The target was TsaE, a tRNA threonylcarbamoyladenosine biosynthesis protein from Actinomycetota.

Target sequence: MTAEFVSEGPDDTEHIGAGIAALLAPGDVVVLRGDLGAGKTTLVRAAARALGVEGPVTSPTFAIANSYAGRLPVAHLDAWRLGDPDDEELGLALECVGPEVVAFVEWPDSVLHGLPEPRVRVDIAHGGGDRRVLRLDGADPGTDASLEALCDDLRARHRNA

Starting minibinder, 77 residues: MTAEERIEREMAAIYEANGLLSGFVLRLLRGRDRRPRRREARIRLAERVLDLAMEAMPPADRRALTRLFERFVELRQ

Backbone model:
Amino acid sequence: MTAEFVSEGPDDTEHIGAGIAALLAPGDVVVLRGDLGAGKTTLVRAAARALGVEGPVTSPTFAIANSYAGRLPVAHLDAWRLGDPDDEELGLALECVGPEVVAFVEWPDSVLHGLPEPRVRVDIAHGGGDRRVLRLDGADPGTDASLEALCDDLRARHRNA
Amino acid sequence: MTAEERIEREMAAIYEANGLLSGFVLRLLRGRDRRPRRREARIRLAERVLDLAMEAMPPADRRALTRLFERFVELRQ
């Protein structure tokens, strides 16, 4: 079941990112879809910070892949400009992904077949103004339940603010 | 410090000056492959990643990176 959350701005998107990070273990992959400016990198930045990454977390759009040291190694990839890699190029691009790493992959379609089953799938759509609609799908019912609980907690926080 | 190490440091400095992280491209360049198809793909991918990064850079930095890449490839022959 897809968990859905309406983010009113970057702070909400950051809270979702940090919440997703809390569900992740070494080897887990998160894939992110959404148009330019939807908030994919904002979400990943917050998730990386929650995983203990210090210093700037920058978009990998012009670098393809960035690696960070947190409590675990963190990989952040953007496959949009990679195009349609052949099998050898795909293997090389995904070398930073592995059983000891938590990976975030923006624009995953061209590389999805080289990735392990994503633990979390994130789709971000524009909802007018600063609003975004985040759709979150887990790899299993337990992850789905955790994502729904995360969304419920944040909605409750908004009611009490 | 080796000539390769100096080139890598200069590339990293250019990346940093333009707000980019160089870790991936340097990992590609440092990698060694015994299989010819993988070796060729590594160089091809490194060049594509450098070309993409240069889109975010002024012309002088693009020229400097191009020369550094050419020297790096020559040292590896």

All structures and outcomes here were computed by comparing predicted complexes, and none was measured.

The first mutant put tryptophan in place of Arg38 and asparagine in place of Ala41, both in the binder's third helix. Arg38 had formed salt bridges with the target's Glu88 and Glu95 and rested on its Leu92, while Ala41 sat against that same Glu88. The predicted effect was much weaker binding than the starting design's. No reliable bound structure emerged. Removing a positive charge from between acidic side chains was a plausible cause, though the two replacements could not be separated.

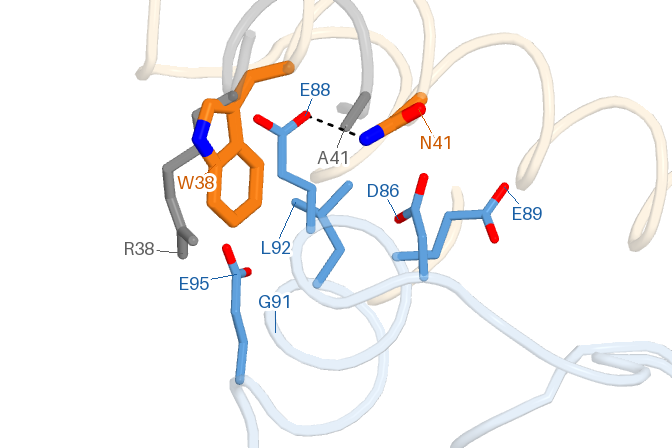
Trp38 and Asn41 in place of Arg38 and Ala41 near target Glu88, Leu92 and Glu95, with old side chains gray, new ones orange and target residues blue. In every panel, a dashed line is a polar contact in that particular model; only those that persist from model to model count as bonds in the text.

Next came tyrosine in place of Arg44, a third-helix residue that had made salt bridges to the target's Asp86 and Glu89. Judged against the starting design, it was predicted to bind far more weakly. The binder could not be placed with confidence, perhaps because a neutral aromatic ring cannot offset neighboring carboxylates as arginine does.

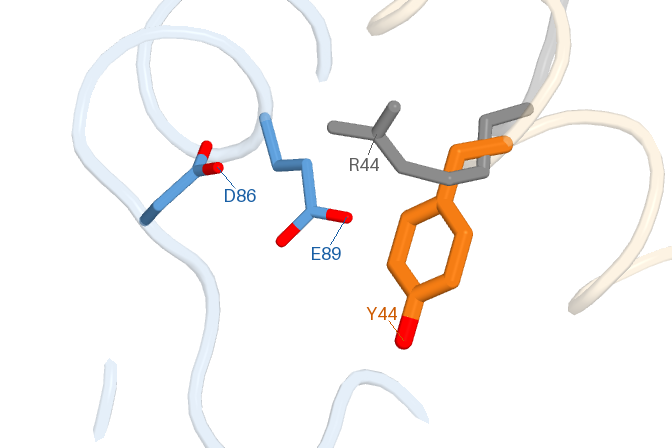
Tyrosine in place of Arg44, beside target Asp86 and Glu89.

Histidine in place of Leu21 changed a binder loop residue that lay against Asn66 and Tyr68 on a target strand. The predicted effect on binding was about neutral, and the starting design was kept. Histidine touched the same residues, suggesting that this contact did not specifically need leucine.

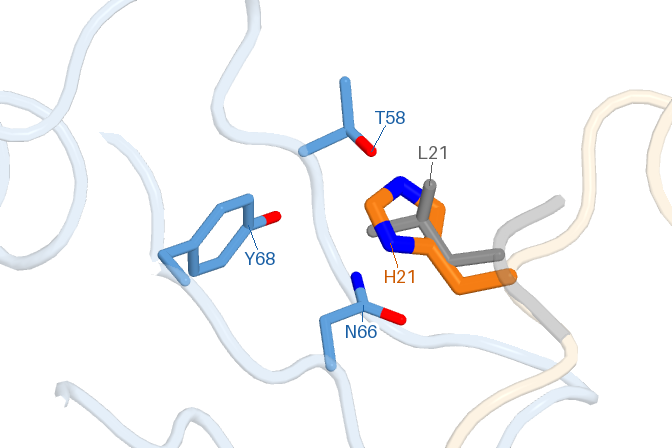
Histidine in place of Leu21, near target Asn66 and Tyr68.

Threonine then went in place of both Gly23, in the binder's second helix, and Val49, in its third. Gly23 had no consistent contact, and Val49 only grazed the target's Phe62, Ala63 and Ile64. The predicted result was stronger binding, making this the best design so far, and both threonines were carried forward. Thr23 lay against the target's Ser67 and hydrogen bonded to its backbone, whereas Thr49 just brushed target Ile64. Elsewhere, binder Ser22 and Arg37 picked up target Ala63 and Glu88, respectively, while binder Leu21 left the strand and Arg42 lost its salt bridge to target Glu95. The bond to Ser67 was an attractive explanation, but neither threonine was tested alone.

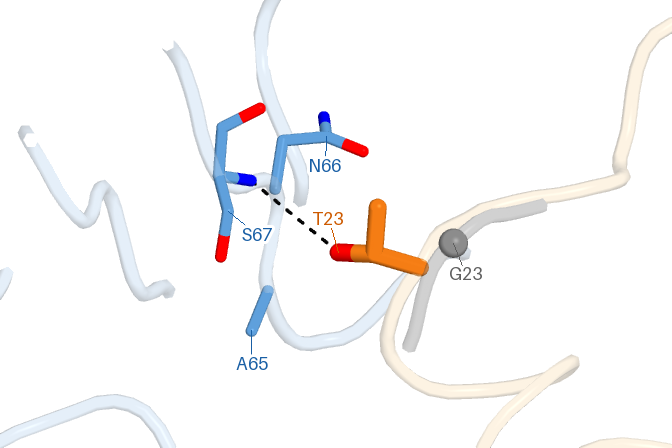
Threonine in place of Gly23, alongside target Ala65, Asn66 and Ser67.

The next mutant had aspartate in place of the binder's loop residue Arg35 and alanine in place of Arg44. The former arginine had paired with the target's Glu88, the latter with its Asp86 and Glu89. Compared with the best design so far, the pair conferred diminished predicted binding. Neither new residue held a contact, and the likely cost was the loss of positive charge facing an acidic surface.

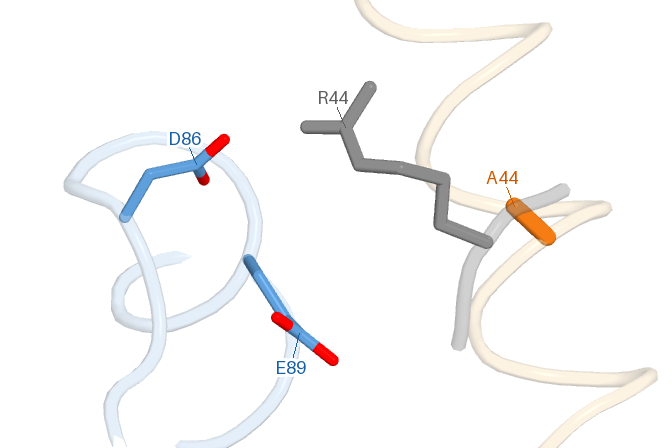
Alanine in place of Arg44, with target Asp86 and Glu89.

Histidine in place of Arg44 changed only the binder's partner for target Asp86 and Glu89. The computed effect on binding was a large reduction. His44 scarcely reached Glu89, and binder Thr23 lost its hydrogen bond to target Ser67. Histidine is shorter than arginine and mostly uncharged at neutral pH, so it probably could not serve this acidic pair.

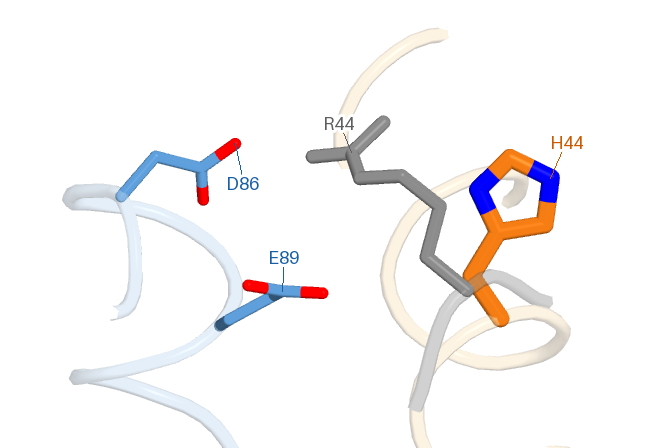
Histidine in place of Arg44, with target Asp86 and Glu89.

In the binder's second helix, isoleucine went in place of Arg27, which had only skimmed the target's Ser67, Glu95 and Cys96. The predicted effect was that binding became much weaker. There was no dependable model of the complex, and the faint original contacts did not explain so large a loss.

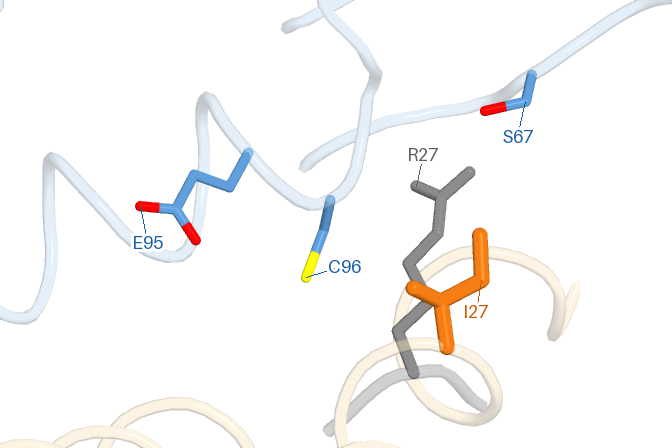
Isoleucine in place of Arg27, near target Ser67, Glu95 and Cys96.

Another mutant combined tryptophan in place of Thr23 with tyrosine in place of Arg37. Thr23 had bonded to the backbone of target Ser67, and Arg37, in the third helix, had leaned on target Glu88. Against the best design so far, modelled binding was greatly diminished. Trp23 spread over the target's Ala65, Asn66, Ser67 and Cys96, while Tyr37 touched its Glu88 and Leu92 and hydrogen bonded to its Glu95 and the backbone of Gly91. However, the bond to Ser67 disappeared, as did binder Arg35's salt bridge to Glu88. The broader contact of the rings may have come at the expense of more useful polar interactions.

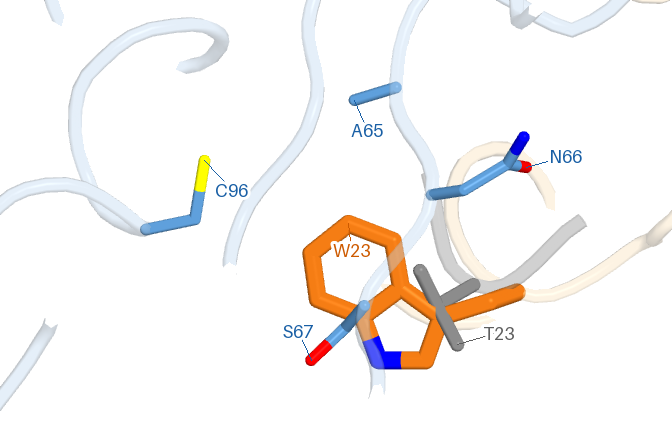
Tryptophan in place of Thr23, near target Ala65, Asn66, Ser67 and Cys96.

Serine in place of Ala41 added a hydroxyl to a binder side chain nestled against the target's Glu88 and Glu89. The expected effect on binding was a steep reduction. No trustworthy bound arrangement was found. Possibly the site was too enclosed for a polar group to make up for the water it had to shed.

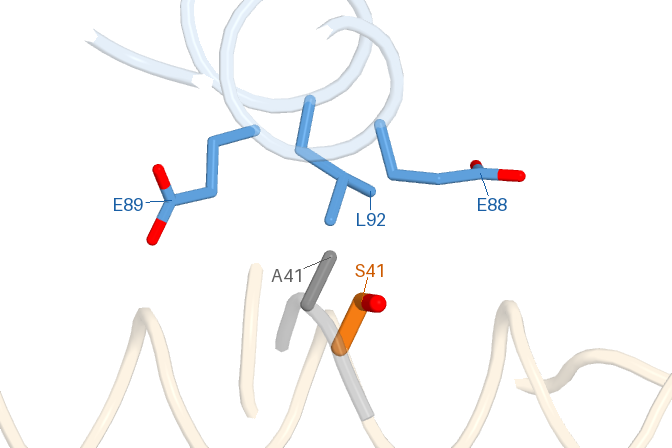
Serine in place of Ala41, beside target Glu88, Glu89 and Leu92.

Methionine in place of Ala41 was then paired with tyrosine in place of Leu52, further along the same helix. The alanine had touched target Glu88 and Glu89, and the leucine target Arg81. The computed result was far weaker binding. The prediction left the binder's position uncertain. Both replacements added bulk, so crowding at either site could have been responsible.

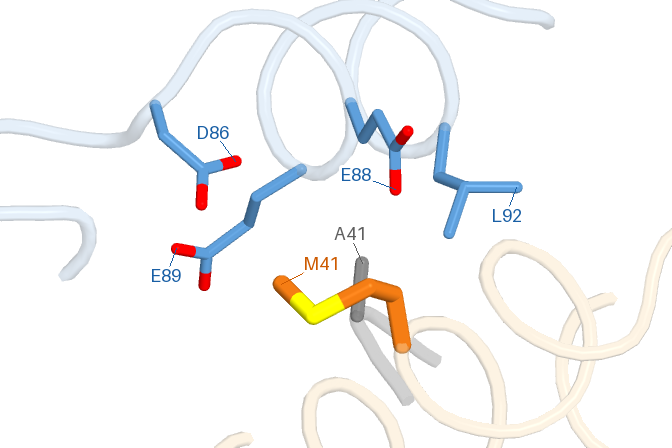
Methionine in place of Ala41, near target Asp86, Glu88, Glu89 and Leu92.

Tyrosine in place of Arg48 altered a third-helix residue that had hydrogen bonded to the backbone of target Leu82. Relative to the best design so far, it conferred much poorer predicted binding. Tyr48 instead lay against target Arg81 and bonded to that backbone, while binder Ser22 and Thr23 lost their hydrogen bonds to the target. Accommodating the ring may have shifted the binder enough to disturb these other contacts.

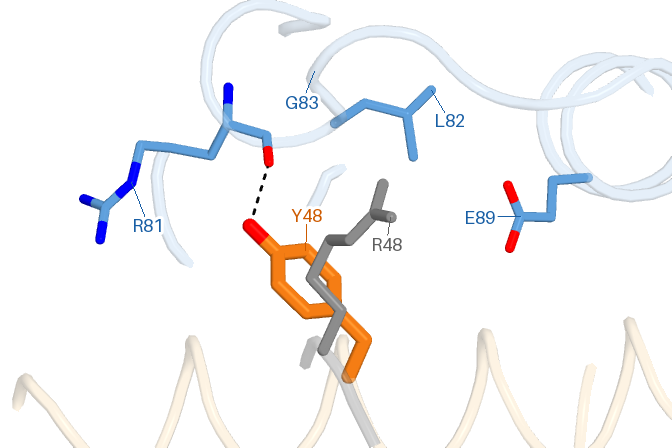
Tyrosine in place of Arg48, near target Arg81, Leu82 and Glu89.

Two hydrophobic binder residues changed next, with isoleucine in place of Phe24 and phenylalanine in place of Leu45. Phe24 had covered the target's Ile64, Ala65 and Ala93, and Leu45 had met its Glu89 and Leu92. The modelled effect on binding was a large drop, with no convincing docked structure. Since both new residues were also hydrophobic, shape probably mattered at one or both positions.

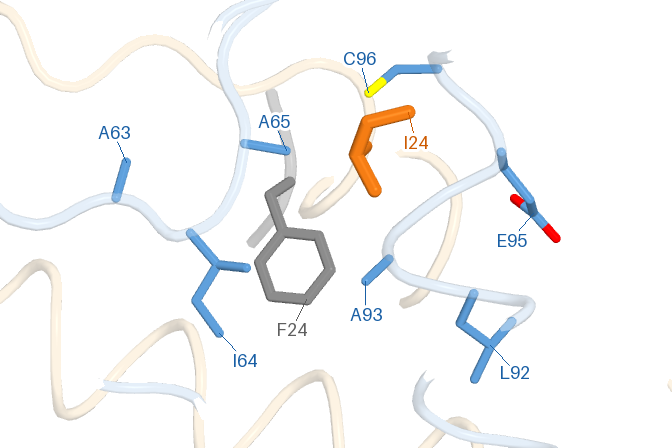
Isoleucine in place of Phe24, near target Ile64, Ala65 and Ala93.

Tyrosine in place of Arg35 came together with lysine in place of Arg44. These arginines had been the binder's salt-bridge partners for target Glu88 and for target Asp86 and Glu89, respectively. The predicted effect was much weaker binding. The complex could not be modelled reliably. Lysine kept the charge but lacked arginine's broad hydrogen-bonding head, which may have mattered, although losing Arg35 could also have caused the decline.

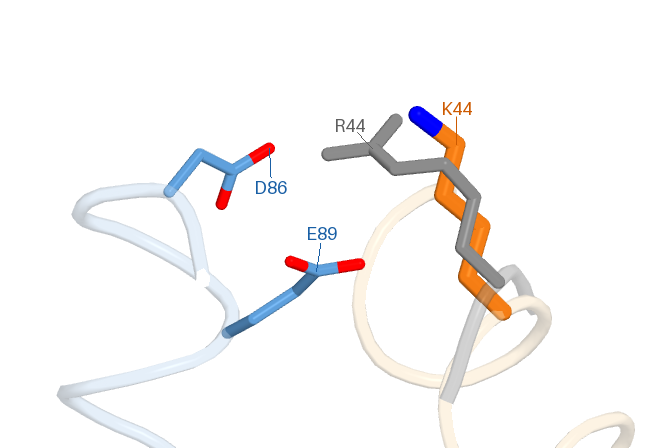
Lysine in place of Arg44, beside target Asp86 and Glu89.

Asparagine went in place of the binder's Leu21, which by then had no lasting contact with the target. Judged against the best design so far, it conferred improved predicted binding and was carried forward with the threonines. Asn21 touched target Asn66. Binder Arg42 regained its salt bridge to target Glu95, Leu52 reached target Ile64, and Ala53 made a backbone-to-backbone hydrogen bond with target Phe62, while binder Ser22 and Arg37 gave up their contacts. The benefit may have come from the whole binder settling differently, since asparagine accommodates loop conformations that leucine disfavors.

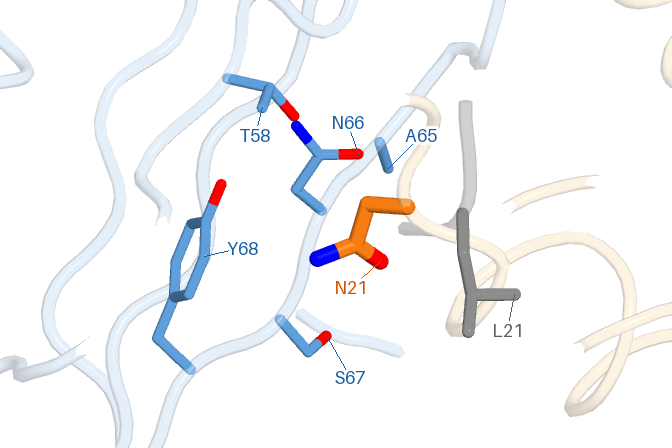
Asparagine in place of Leu21 near target Asn66 and Tyr68, with the old binder laid onto the new pose.

Glutamate then went in place of the binder's Arg27, which now hydrogen bonded to target Ser67 and touched target Cys96. The predicted effect on binding was a large reduction. Glu27 made no stable contact, plausibly because the target's nearby Glu95 repelled it.

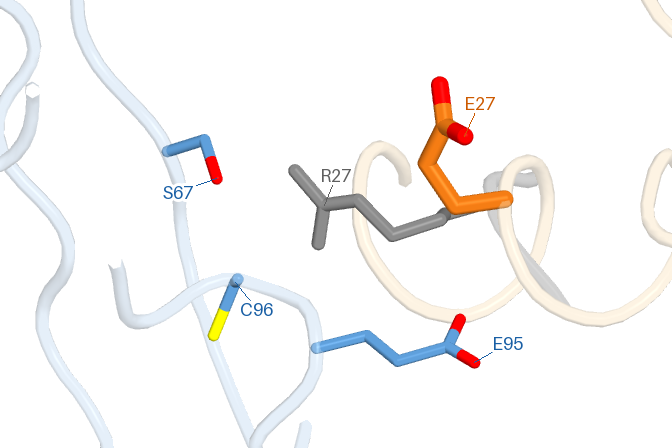
Glutamate in place of Arg27, near target Ser67, Glu95 and Cys96.

Methionine in place of Ala41 returned on its own, at a point when the alanine rested on target Glu88. The expected result was weaker binding. Met41 reached the target's Glu89 and Leu92, but binder Arg35 and Arg38 lost their salt bridges to target Glu88, and Arg44 lost its bridge to target Asp86. The longer side chain seemed to interfere with the surrounding charge pairs.

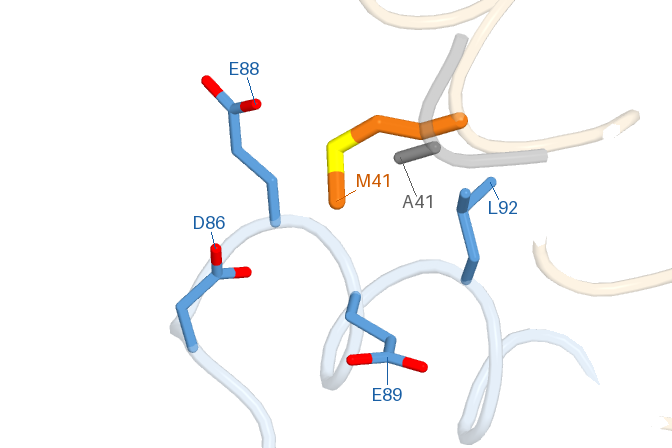
Methionine in place of Ala41, among target Asp86, Glu88, Glu89 and Leu92.

Tyrosine in place of Phe24 was combined with histidine in place of Arg27. Phe24 had sat on the target's Ile64, Ala65 and Ala93, and Arg27 had engaged its Ser67 and Cys96. Compared with the best design so far, the mutant was computed to bind far less well. Tyr24 kept the same neighbors, His27 touched and hydrogen bonded to target Glu95, and binder Thr23 no longer pressed against Ser67. Burying a hydroxyl on a nonpolar patch might have been costly, but the contacts did not settle which replacement mattered.

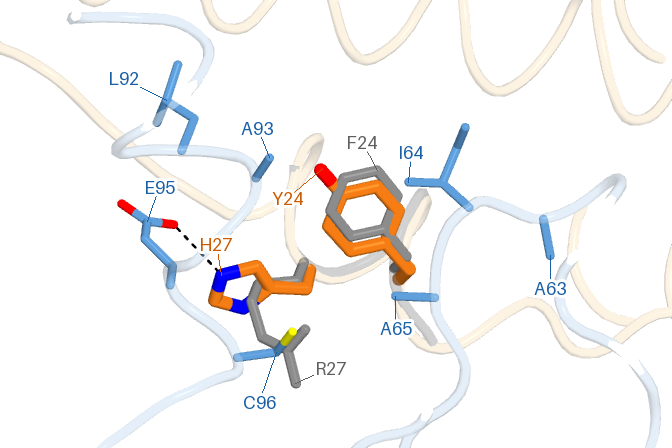
Tyr24 and His27 in place of Phe24 and Arg27, near target Ile64, Ala65, Ala93 and Glu95.

Methionine in place of Arg27 came with serine in place of Asp61, in the binder's fourth helix. Arg27 had contacted target Ser67 and Cys96, whereas Asp61 had no regular partner on the target. The predicted effect on binding was an improvement, and both replacements were kept. Met27 lay along the target's Glu95 and Cys96, and Ser61 made no persistent contact. A flexible, unbranched, nonpolar chain may have fitted here better than isoleucine, glutamate or histidine, though an indirect contribution from Ser61 could not be excluded.

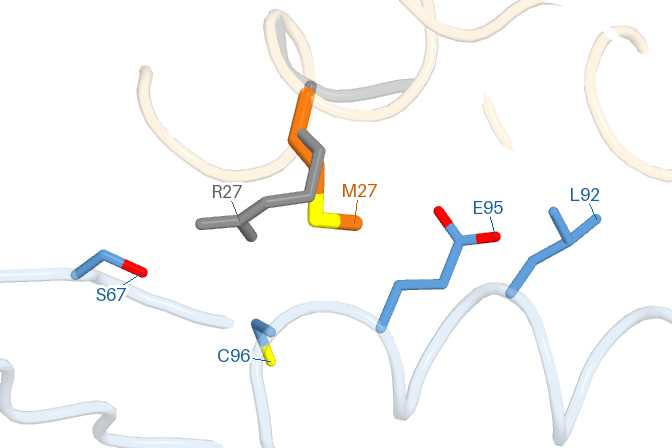
Methionine in place of Arg27, near target Glu95 and Cys96.

That mutant was the best overall, differing from the start by Asn21, Thr23, Met27, Thr49 and Ser61. It had a confidently modelled interface and was predicted to bind far better than the starting design.

Final sequence: MTAEERIEREMAAIYEANGLNSTFVLMLLRGRDRRPRRREARIRLAERTLDLAMEAMPPASRRALTRLFERFVELRQ

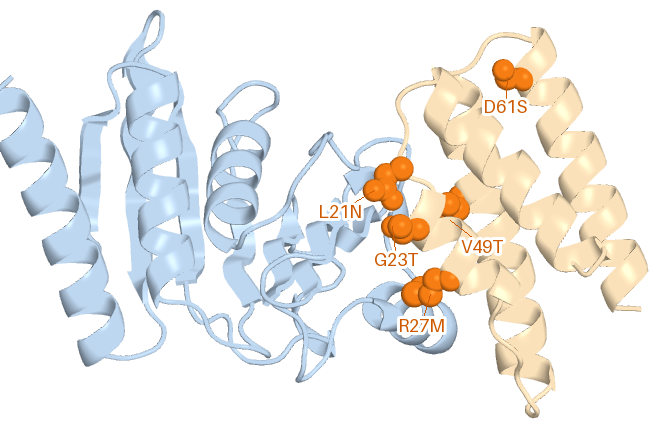
The final complex, with the target pale blue, the binder pale orange and side chains that differ from the start as orange spheres.

Against this target, the predictions favored a binder that met the acidic stretch of Asp86, Glu88, Glu89 and Glu95 with arginines, here at binder positions 35, 38, 42, 44 and 48. The evidence was clearest for Arg44 and Arg48, where single replacements sharply reduced predicted binding. Amid those arginines, position 41 did best as a small, nonpolar alanine.

The favored design also had a hydrophobic face, with Phe24 on target Ile64, Ala65 and Ala93, Leu45 on target Leu92 and Ala93, and Leu52 and Ala56 on target Phe62, next to a salt bridge from Glu55 to target Arg81. Those binder positions were changed only in double mutants or not at all, so their individual requirements remained less certain. The predicted gains came where contact had been faint or absent, with asparagine in the loop at 21, threonine at 23 bonding to the target strand's backbone, and methionine at 27, the latter two each accompanied by a second replacement.

The predictions argued against trading the interface arginines for aromatic or short residues, placing negative charge beside the target's glutamates, adding bulk or polarity at 41, and introducing large rings that gained contact while displacing salt bridges or backbone hydrogen bonds.